Tuning a nanobody against a bacterial antibiotic biosynthesis monooxygenase

The target is a bacterial protein annotated as an antibiotic biosynthesis monooxygenase. The site combines its charged N-terminus, a helix running into exposed strands, and a loop near the C-terminus.

Target sequence: MDRKPFTILVGINLKPGYAQEFLALLDDIIEPMRREESFIDVVALQNQDDPDSIVLYETWLDRHEFETVQRKRDYRRAYEERLPQILREPRTITFFDAVRDVRASQPA

Starting nanobody: QVQLVESGGALVQPGGSLRLSCAASGFLYRILAERWYRQAPGKEREWVAGMEGRGGSKSYEDSVKGRFTISRDDARNTVYLQMNSLKPEDTAVYYCNVVSSGEYWGQGTQVTVSS

In silico complex, binder last:
Amino acid sequence: MDRKPFTILVGINLKPGYAQEFLALLDDIIEPMRREESFIDVVALQNQDDPDSIVLYETWLDRHEFETVQRKRDYRRAYEERLPQILREPRTITFFDAVRDVRASQPA
Amino acid sequence: QVQLVESGGALVQPGGSLRLSCAASGFLYRILAERWYRQAPGKEREWVAGMEGRGGSKSYEDSVKGRFTISRDDARNTVYLQMNSLKPEDTAVYYCNVVSSGEYWGQGTQVTVSS
């Protein structure tokens, strides 16, 4: 069965000074998460003008499985418990189709 | 039109080696992952090996670690699975899988490991 990869942007806006703690929490879930068959990639993007503003750019294979299984993984428990205490506002998750994703080529 | 064509499946004796190839064509956009899966008779398809993500990290299912190697020849747009020290348990149809704007599958190539 052909799955359709999708992208999410996760908006993480932290209380002042919590970026390094957030990145440590993220590192703890990335290790088991990167072994998931439906996981493709994550890029953590830190705002150059506000280091406590982070966007996670994630690509996954199966949205339904992501929403019903991946978000509920046991290894996410500590992350999910701590995150509300260090966020200045609730995180956001927006779902996208990647309609153009192009790599550089060698000059002709 | 996207196409994936596997080749290299054969009958081999235990302890033997095979190299599977997956020739890819027609991809317009970034390839996010290149993987091999296998399916033995009466079993579900299982992941075997992959090159994934921005860095092309290689990973392997536990039972094949140290025996199988995934690689890519960018000039030929071809992904390989080098299979060494083959065991009867490796008998399966092997499928090439590529993730890009969608998930794409080859037709499969039969590997049989038997005395």
């Amino acid at each position: 069965m052909d799955r359709k990869p999708f992208t999410i942007l996760v908006g993480i806006n932290l209380k002042p000074g919590y970026a390094q703690e957030f990145l440590a929490l993220l590192d703890d879930i990335i290790e088991p998460m990167r072994r998931e068959e439906s996981f493709i990639d994550v890029v953590a993007l830190q705002n150059q003008d506000d280091p406590d503003s982070i966007v996670l750019y994630e690509t996954w294979l199966d949205r339904h499985e992501f929403e019903t299984v991946q978000r509920k993984r046991d290894y996410r428990r500590a992350y999910e418990e701590r995150l509300p205490q260090i966020l200045r506002e609730p995180r956001t998750i927006t779902f996208f189709d990647a309609v153009r994703d192009v790599r550089a080529s060698q000059p002709a | 039109q996207v196409q994936l064509v596997e080749s290299g499946g054969a009958l081999v004796q235990p302890g033997g080696s095979l190299r599977l190839s997956c020739a890819a064509s027609g991809f317009l956009y970034r390839i996010l992952a290149e993987r091999w899966y296998r399916q033995a008779p009466g079993k579900e398809r299982e992941w075997v090996a992959g090159m994934e993500g921005r860095g092309g990290s290689k990973s392997y299912e536990d039972s094949v670690k140290g025996r199988f190697t995934i690689s890519r020849d960018d000039a030929r747009n071809t992904v390989y699975l080098q299979m060494n020290s083959l065991k009867p348990e490796d008998t399966a149809v092997y499928y090439c899988n590529v993730v890009s704007s969608g998930e794409y599958w080859g037709q499969g190539t039969q590997v049989t490991v038997s005395s």

Numbering is sequential along each chain, not an antibody scheme, and swaps always refer to the binder. All structures and outcomes here are computed predictions, with no experimental check.

1. Y29→M/R30→G/G55→F. In CDR1, Y29 rests against target R100, D101 and V102, while R30 makes a salt bridge and backbone hydrogen bond with target D101. G55 in CDR2 has no regular partner. Binding-wise, this candidate is predicted to be impaired, so the start remains the best design so far. It cannot be placed reliably, leaving the responsible swap unclear.

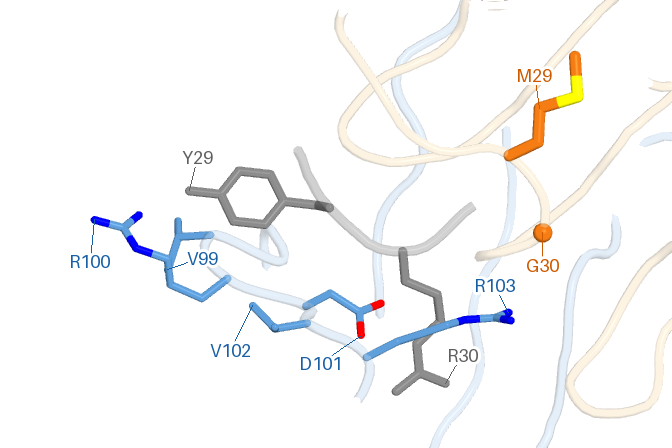
R30→G/Y29→M overlaid on the earlier pose near target R100 and D101, with old side chains gray, new ones orange and target residues blue. Here and below, any dashes link polar atoms that lie close in one sampled model; a bond that most other predictions lack is treated as absent in the text.

2. R30→Q/L32→G/V99→Y. R30 pairs with target D101, L32 grazes target I40 and T59, and V99 in CDR3 sits against target P5 and L61. Basically, the trio pushes predicted binding downward. No dependable pose emerges. Removing leucine while enlarging valine may spoil the hydrophobic fit.

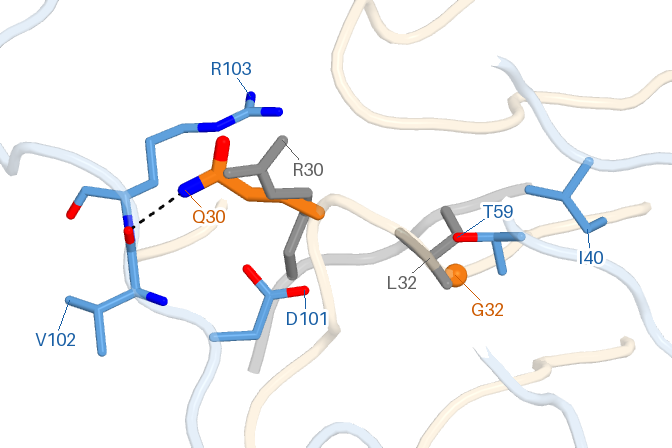
R30→Q/L32→G near target I40, T59 and D101.

3. G53→P/S101→Y. G53 in CDR2 brushes target I40 and D41, and S101 in CDR3 brushes target K4 and P5. Note: the pair is expected to weaken the complex. The binder's placement becomes uncertain. Proline could restrict CDR2, or tyrosine could crowd the interface.

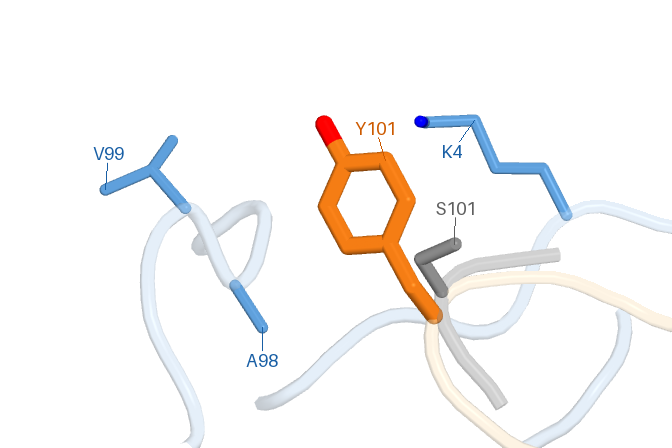
S101→Y near target K4, A98 and V99.

4. R30→G/E52→N/S101→D/G102→W. R30 holds target D101. The others make only light contact: E52 with target F39 and I40, S101 with target K4 and P5, and G102 with target R3 and P5. These swaps render the binder more potent in the prediction, and all are carried forward. Binder N52 hydrogen-bonds to the backbone of target F39 and I40, binder D101 makes a backbone hydrogen bond to target K4, and W102 lies across target D2, R3 and K4. G30 gives up the salt bridge, but binder R54 picks up target D101. The added contacts plausibly outweigh the loss.

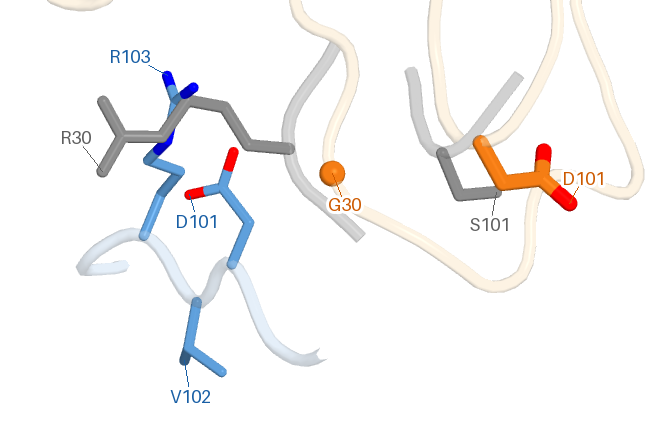
R30→G/S101→D, with target D101, V102 and R103.

5. D101→V/W102→E. Both old residues engage the target's N-terminus, through the K4 hydrogen bond and the indole's packing. Carrying these swaps, the binder is probably weaker than the best design so far. Both replacements only skim the target, and binder R54 loses its salt bridge. Glutamate likely cannot replace a broad ring, even beside positive residues.

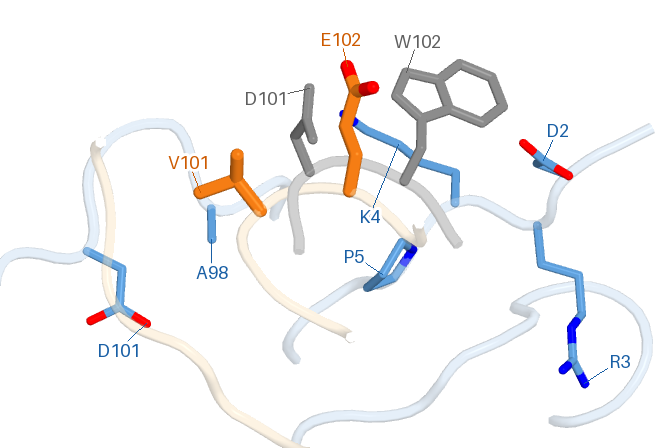
W102→E/D101→V near target D2, R3, K4 and P5.

6. Y29→R/W102→S. Y29 now just grazes target V99, while W102 covers target D2 through K4. Binding-wise, the variant is modelled as impaired. R29 finds no partner, S102 hardly reaches the target, and binder D101 loses its hydrogen bond. A second setback without tryptophan suggests its surface matters.

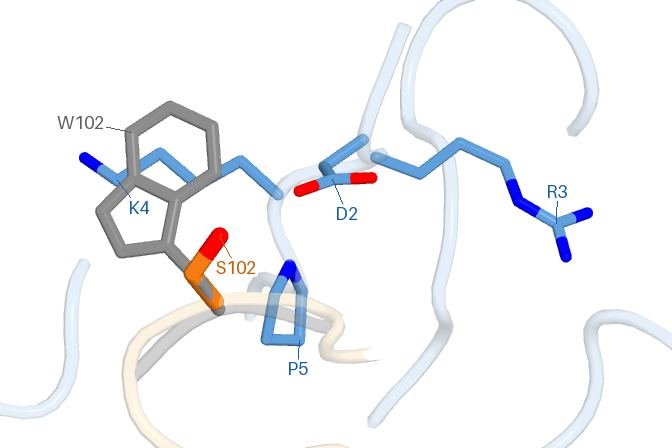
W102→S beside target D2, R3, K4 and P5.

7. Y29→M/I31→V/G55→F. Y29 grazes target V99, I31 makes a backbone hydrogen bond to target R103, and G55 is unengaged. Basically, this set pushes predicted binding upward, giving a new best design so far. V31 keeps its bond, M29 has no lasting contact, and F55 settles against target V43. Binder N52 gains a hydrogen bond to target D41, though some bonds to target E37 and R34 go. Covering exposed valine with a ring is a plausible benefit. Y29→M and G55→F also appeared in candidate 1, so context matters.

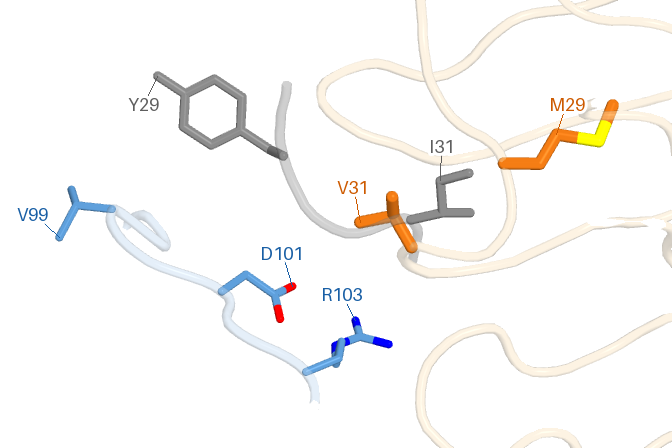
I31→V/Y29→M near target V99, D101 and R103.

8. R35→F/N52→H. Binder R35 in CDR1 hydrogen-bonds to the backbone of target E37 and F39, and N52 to target D41. Note: these swaps are expected to weaken the complex greatly. No trustworthy pose remains. Phenylalanine cannot donate arginine's hydrogen bonds, a likely cause, though histidine may contribute.

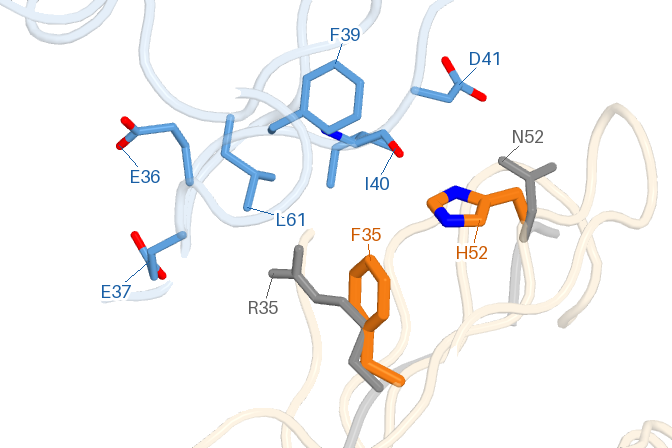
R35→F/N52→H near target E37, F39 and D41.

9. N52→S/F55→L. N52 bonds to target D41, and F55 covers target V43. The pair renders the binder neither more nor less potent in the prediction, and is not kept. Both smaller residues make fainter contact, while binder W105 gains contact with target E37, perhaps compensating.

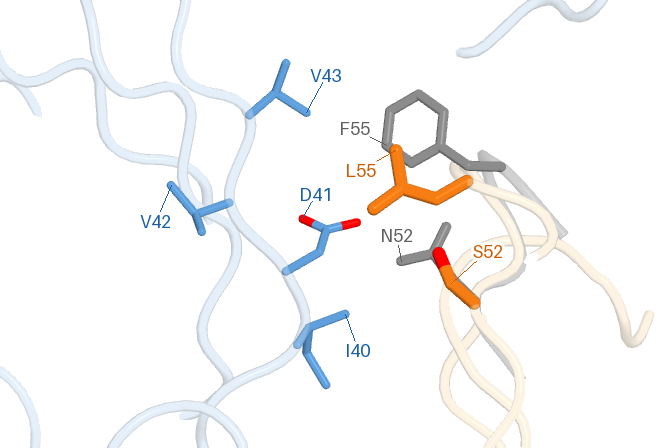
F55→L/N52→S near target D41, V42 and V43.

10. G30→R/V99→I/D101→S. G30 has a backbone hydrogen bond to target R103, binder V99 sits against target P5, I40 and L61, and binder D101 brushes target K4 and P5. With these swaps, the binder is probably weaker than the best design so far. I99 and S101 keep similar contacts. R30 restores the salt bridge to target D101 but approaches the positive target R103, and binder V31 loses its bond there. That cost may exceed the gain.

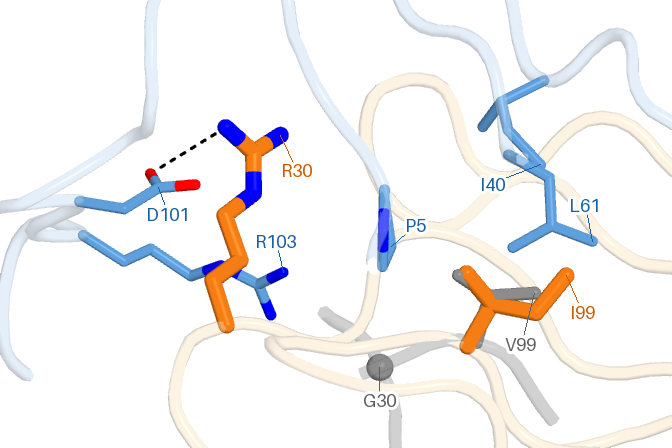
V99→I/G30→R among target P5, I40, L61, D101 and R103.

11. R35→Q/E103→P. Binder R35 bonds to the target backbone. E103 in CDR3 grips target R3 by a salt bridge and a backbone hydrogen bond, and touches target L61. Binding-wise, the candidate is predicted to be severely impaired. Its position is unresolved. Proline lacks both charge and a backbone NH, and glutamine is shorter than arginine and neutral, so both attachments may fail.

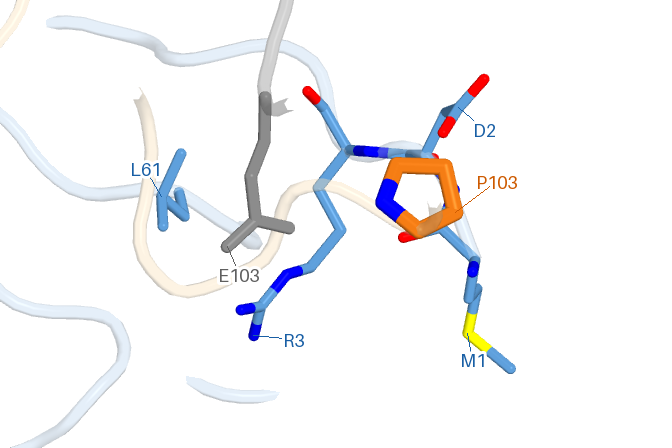
E103→P overlaid on the earlier pose near target R3 and L61.

12. R54→K/F55→Y/W102→Y/E103→D. R54 pairs with target D101, F55 covers target V43, W102 spans target D2 through K4, and E103 holds target R3. Basically, these conservative swaps push computed binding downward. Y55 and D103 preserve their contacts. K54 trades the salt bridge for a hydrogen bond to target Y57, and Y102 loses target R3. Either change could explain the drop.

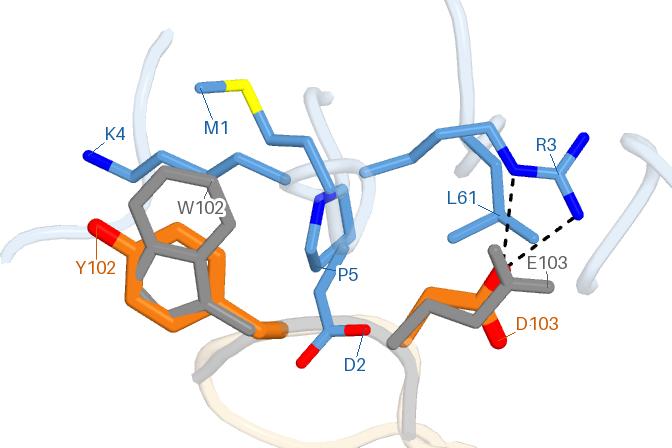
E103→D/W102→Y near target D2, R3, K4 and L61.

13. S57→T/S59→D. In CDR2, S57 has no consistent partner and S59 lightly touches target R34. Note: the pair is expected to strengthen the complex, and it becomes the best design so far. D59 forms a salt bridge with target R34, while T57 stays unengaged. Matching the helix's positive charge is the likeliest explanation, though the swaps are not tested separately.

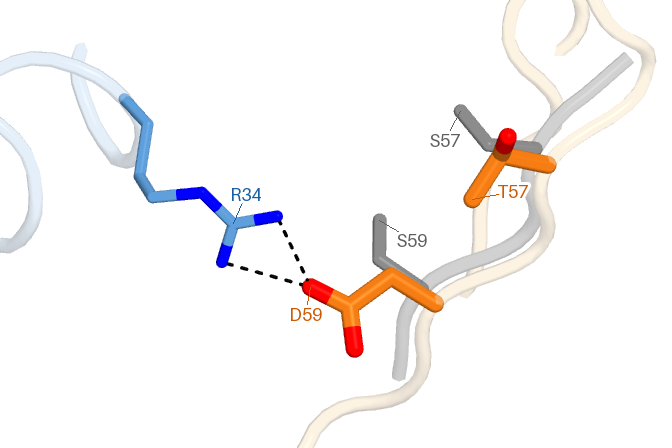
S59→D/S57→T with target R34.

14. G30→A/R54→Y/E103→Y. G30 grazes target R103, R54 now hydrogen-bonds to target Y57, and E103 holds target R3. The swaps render the binder far less potent in the prediction. No convincing pose is found. Losing the charge pair with target R3 is one suspect, and the bulk of the tyrosines another.

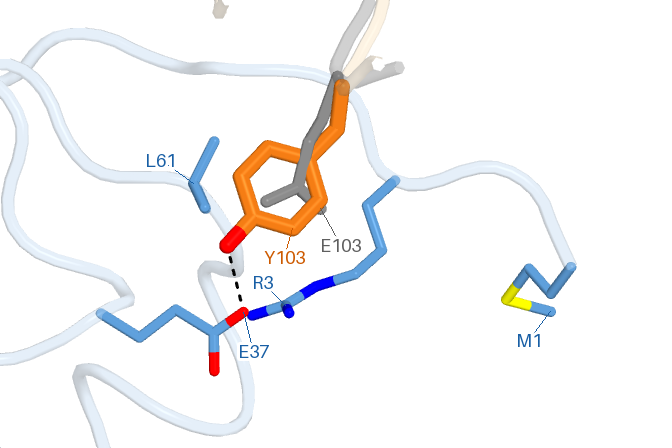
E103→Y near target R3, E37 and L61.

15. G30→R/R35→G. G30 grazes target R103, and binder R35 bonds to the backbone of target E37 and F39. Carrying this pair, the binder is probably much weaker than the best design so far. It has no reliable placement, as with every candidate replacing binder R35. That points to the arginine as an anchor, although it is never swapped alone.

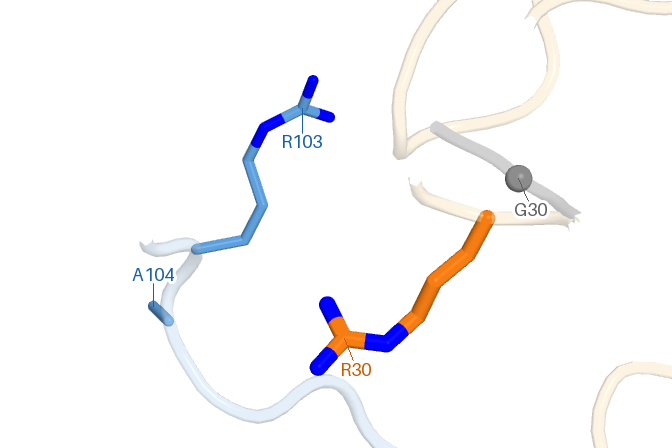
G30→R overlaid on the earlier pose near target R103 and A104.

16. R54→H/D59→S/D101→E/W102→F. R54 bonds to target Y57, D59 pairs with target R34, binder D101 brushes target K4 and P5, and W102 spans target D2 through K4. Binding-wise, the variant is modelled as heavily impaired. H54 bonds to target D41 and E101 changes little, but S59 loses the salt bridge and F102 retains only target K4. Those losses probably add up.

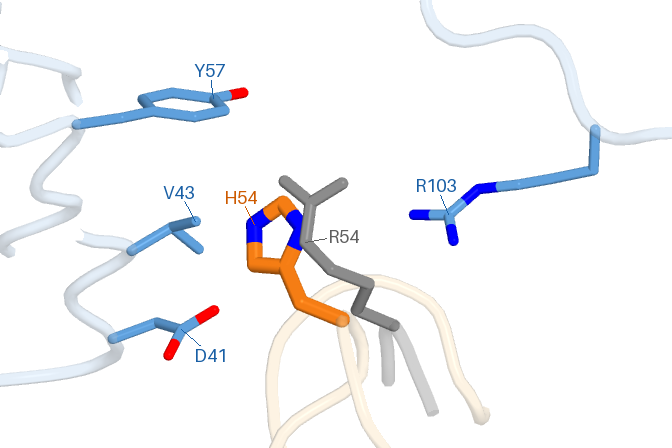
R54→H among target D41, V43, Y57 and R103.

17. L28→T/A33→L/E34→M. None of these CDR1 residues has a stable target contact. Basically, the trio pushes predicted binding upward, and all three are kept. L33 only brushes target F39 and I40, and T28 and M34 stay unengaged. Binder M29, however, now lies along target A98, V99 and R100, while a few contacts elsewhere fade. Direct contacts explain little, so the swaps may act by reshaping the loop.

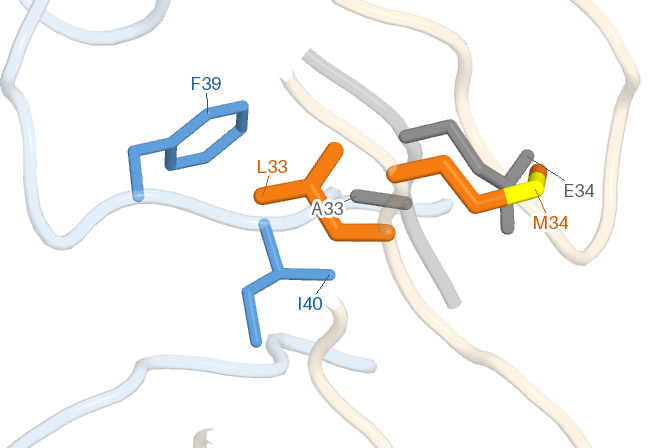
A33→L/E34→M near target F39 and I40.

18. V31→L/G53→S/D101→E. V31 and G53 both make backbone hydrogen bonds to target R103, and binder D101 brushes target K4 and P5. Note: this set is expected to weaken the complex substantially. E101 gains a salt bridge to target K4, but L31 and S53 lose their bonds. The added bulk may keep target R103 from reaching the binder's backbone.

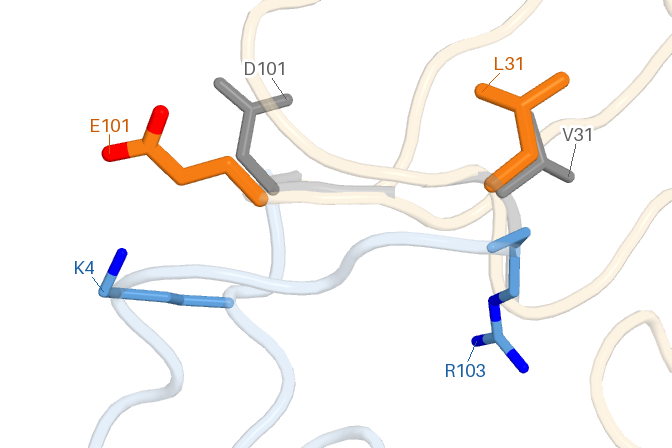
D101→E/V31→L near target K4 and R103.

19. L32→M/F55→V/D101→S. L32 sits against target P5 and I40, F55 against target D41 and V43, and binder D101 lightly against target K4 and P5. These swaps render the binder much less potent in the prediction. M32 and S101 keep similar contacts, but V55 loses touch, and binder N52 drops its bond to target I40. Valine may be too short here, whereas leucine in candidate 9 still just reached.

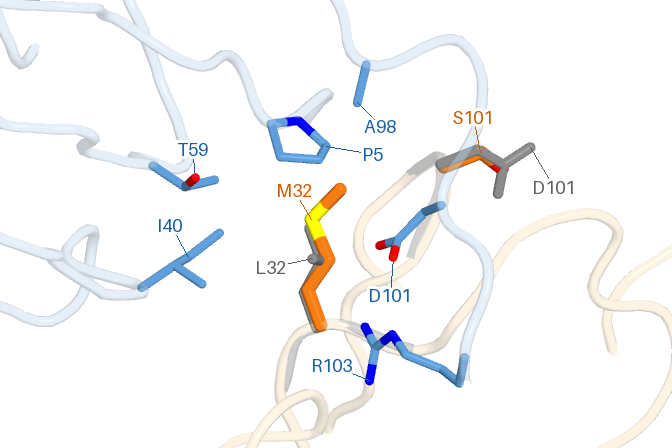
L32→M/D101→S near target P5, I40 and T59.

The best design overall is candidate 17, which builds on candidates 4, 7 and 13. It has a confidently modelled interface and is predicted to bind far better than the start.

Final sequence: QVQLVESGGALVQPGGSLRLSCAASGFTMGVLLMRWYRQAPGKEREWVAGMNGRFGTKDYEDSVKGRFTISRDDARNTVYLQMNSLKPEDTAVYYCNVVSDWEYWGQGTQVTVSS

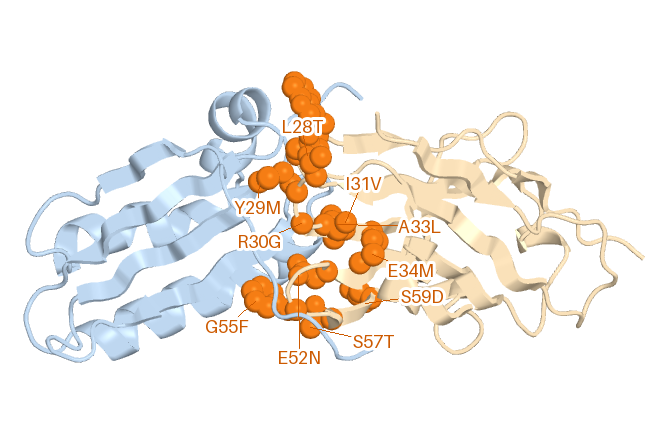
The final complex, with the target pale blue, the binder pale orange and side chains that differ from the start as orange spheres.

So what does this target want? With the caveat that swaps always came in groups, the predictions favor arginine at binder position 35 for target E37 and its neighboring backbone, an acid at 103 for target R3, and aspartate at 59 for target R34. Binder N52 and R54 supply polar partners around target D41.

For packing, they favor tryptophan at binder 102 across the target's N-terminus, phenylalanine at 55 over target V43, and binder L32 and V99 against target P5, I40 and L61. Binder M29 covers target A98 through D101. Small residues at binder 30, 31 and 53 appear to leave room for target R103 to bond to the backbone.

The predictions argue against removing the charges at binder 35, 59 or 103, shrinking 102, or cutting 55 down to valine. They also disfavor gaining a salt bridge at the expense of backbone hydrogen bonds, as in candidates 10 and 18.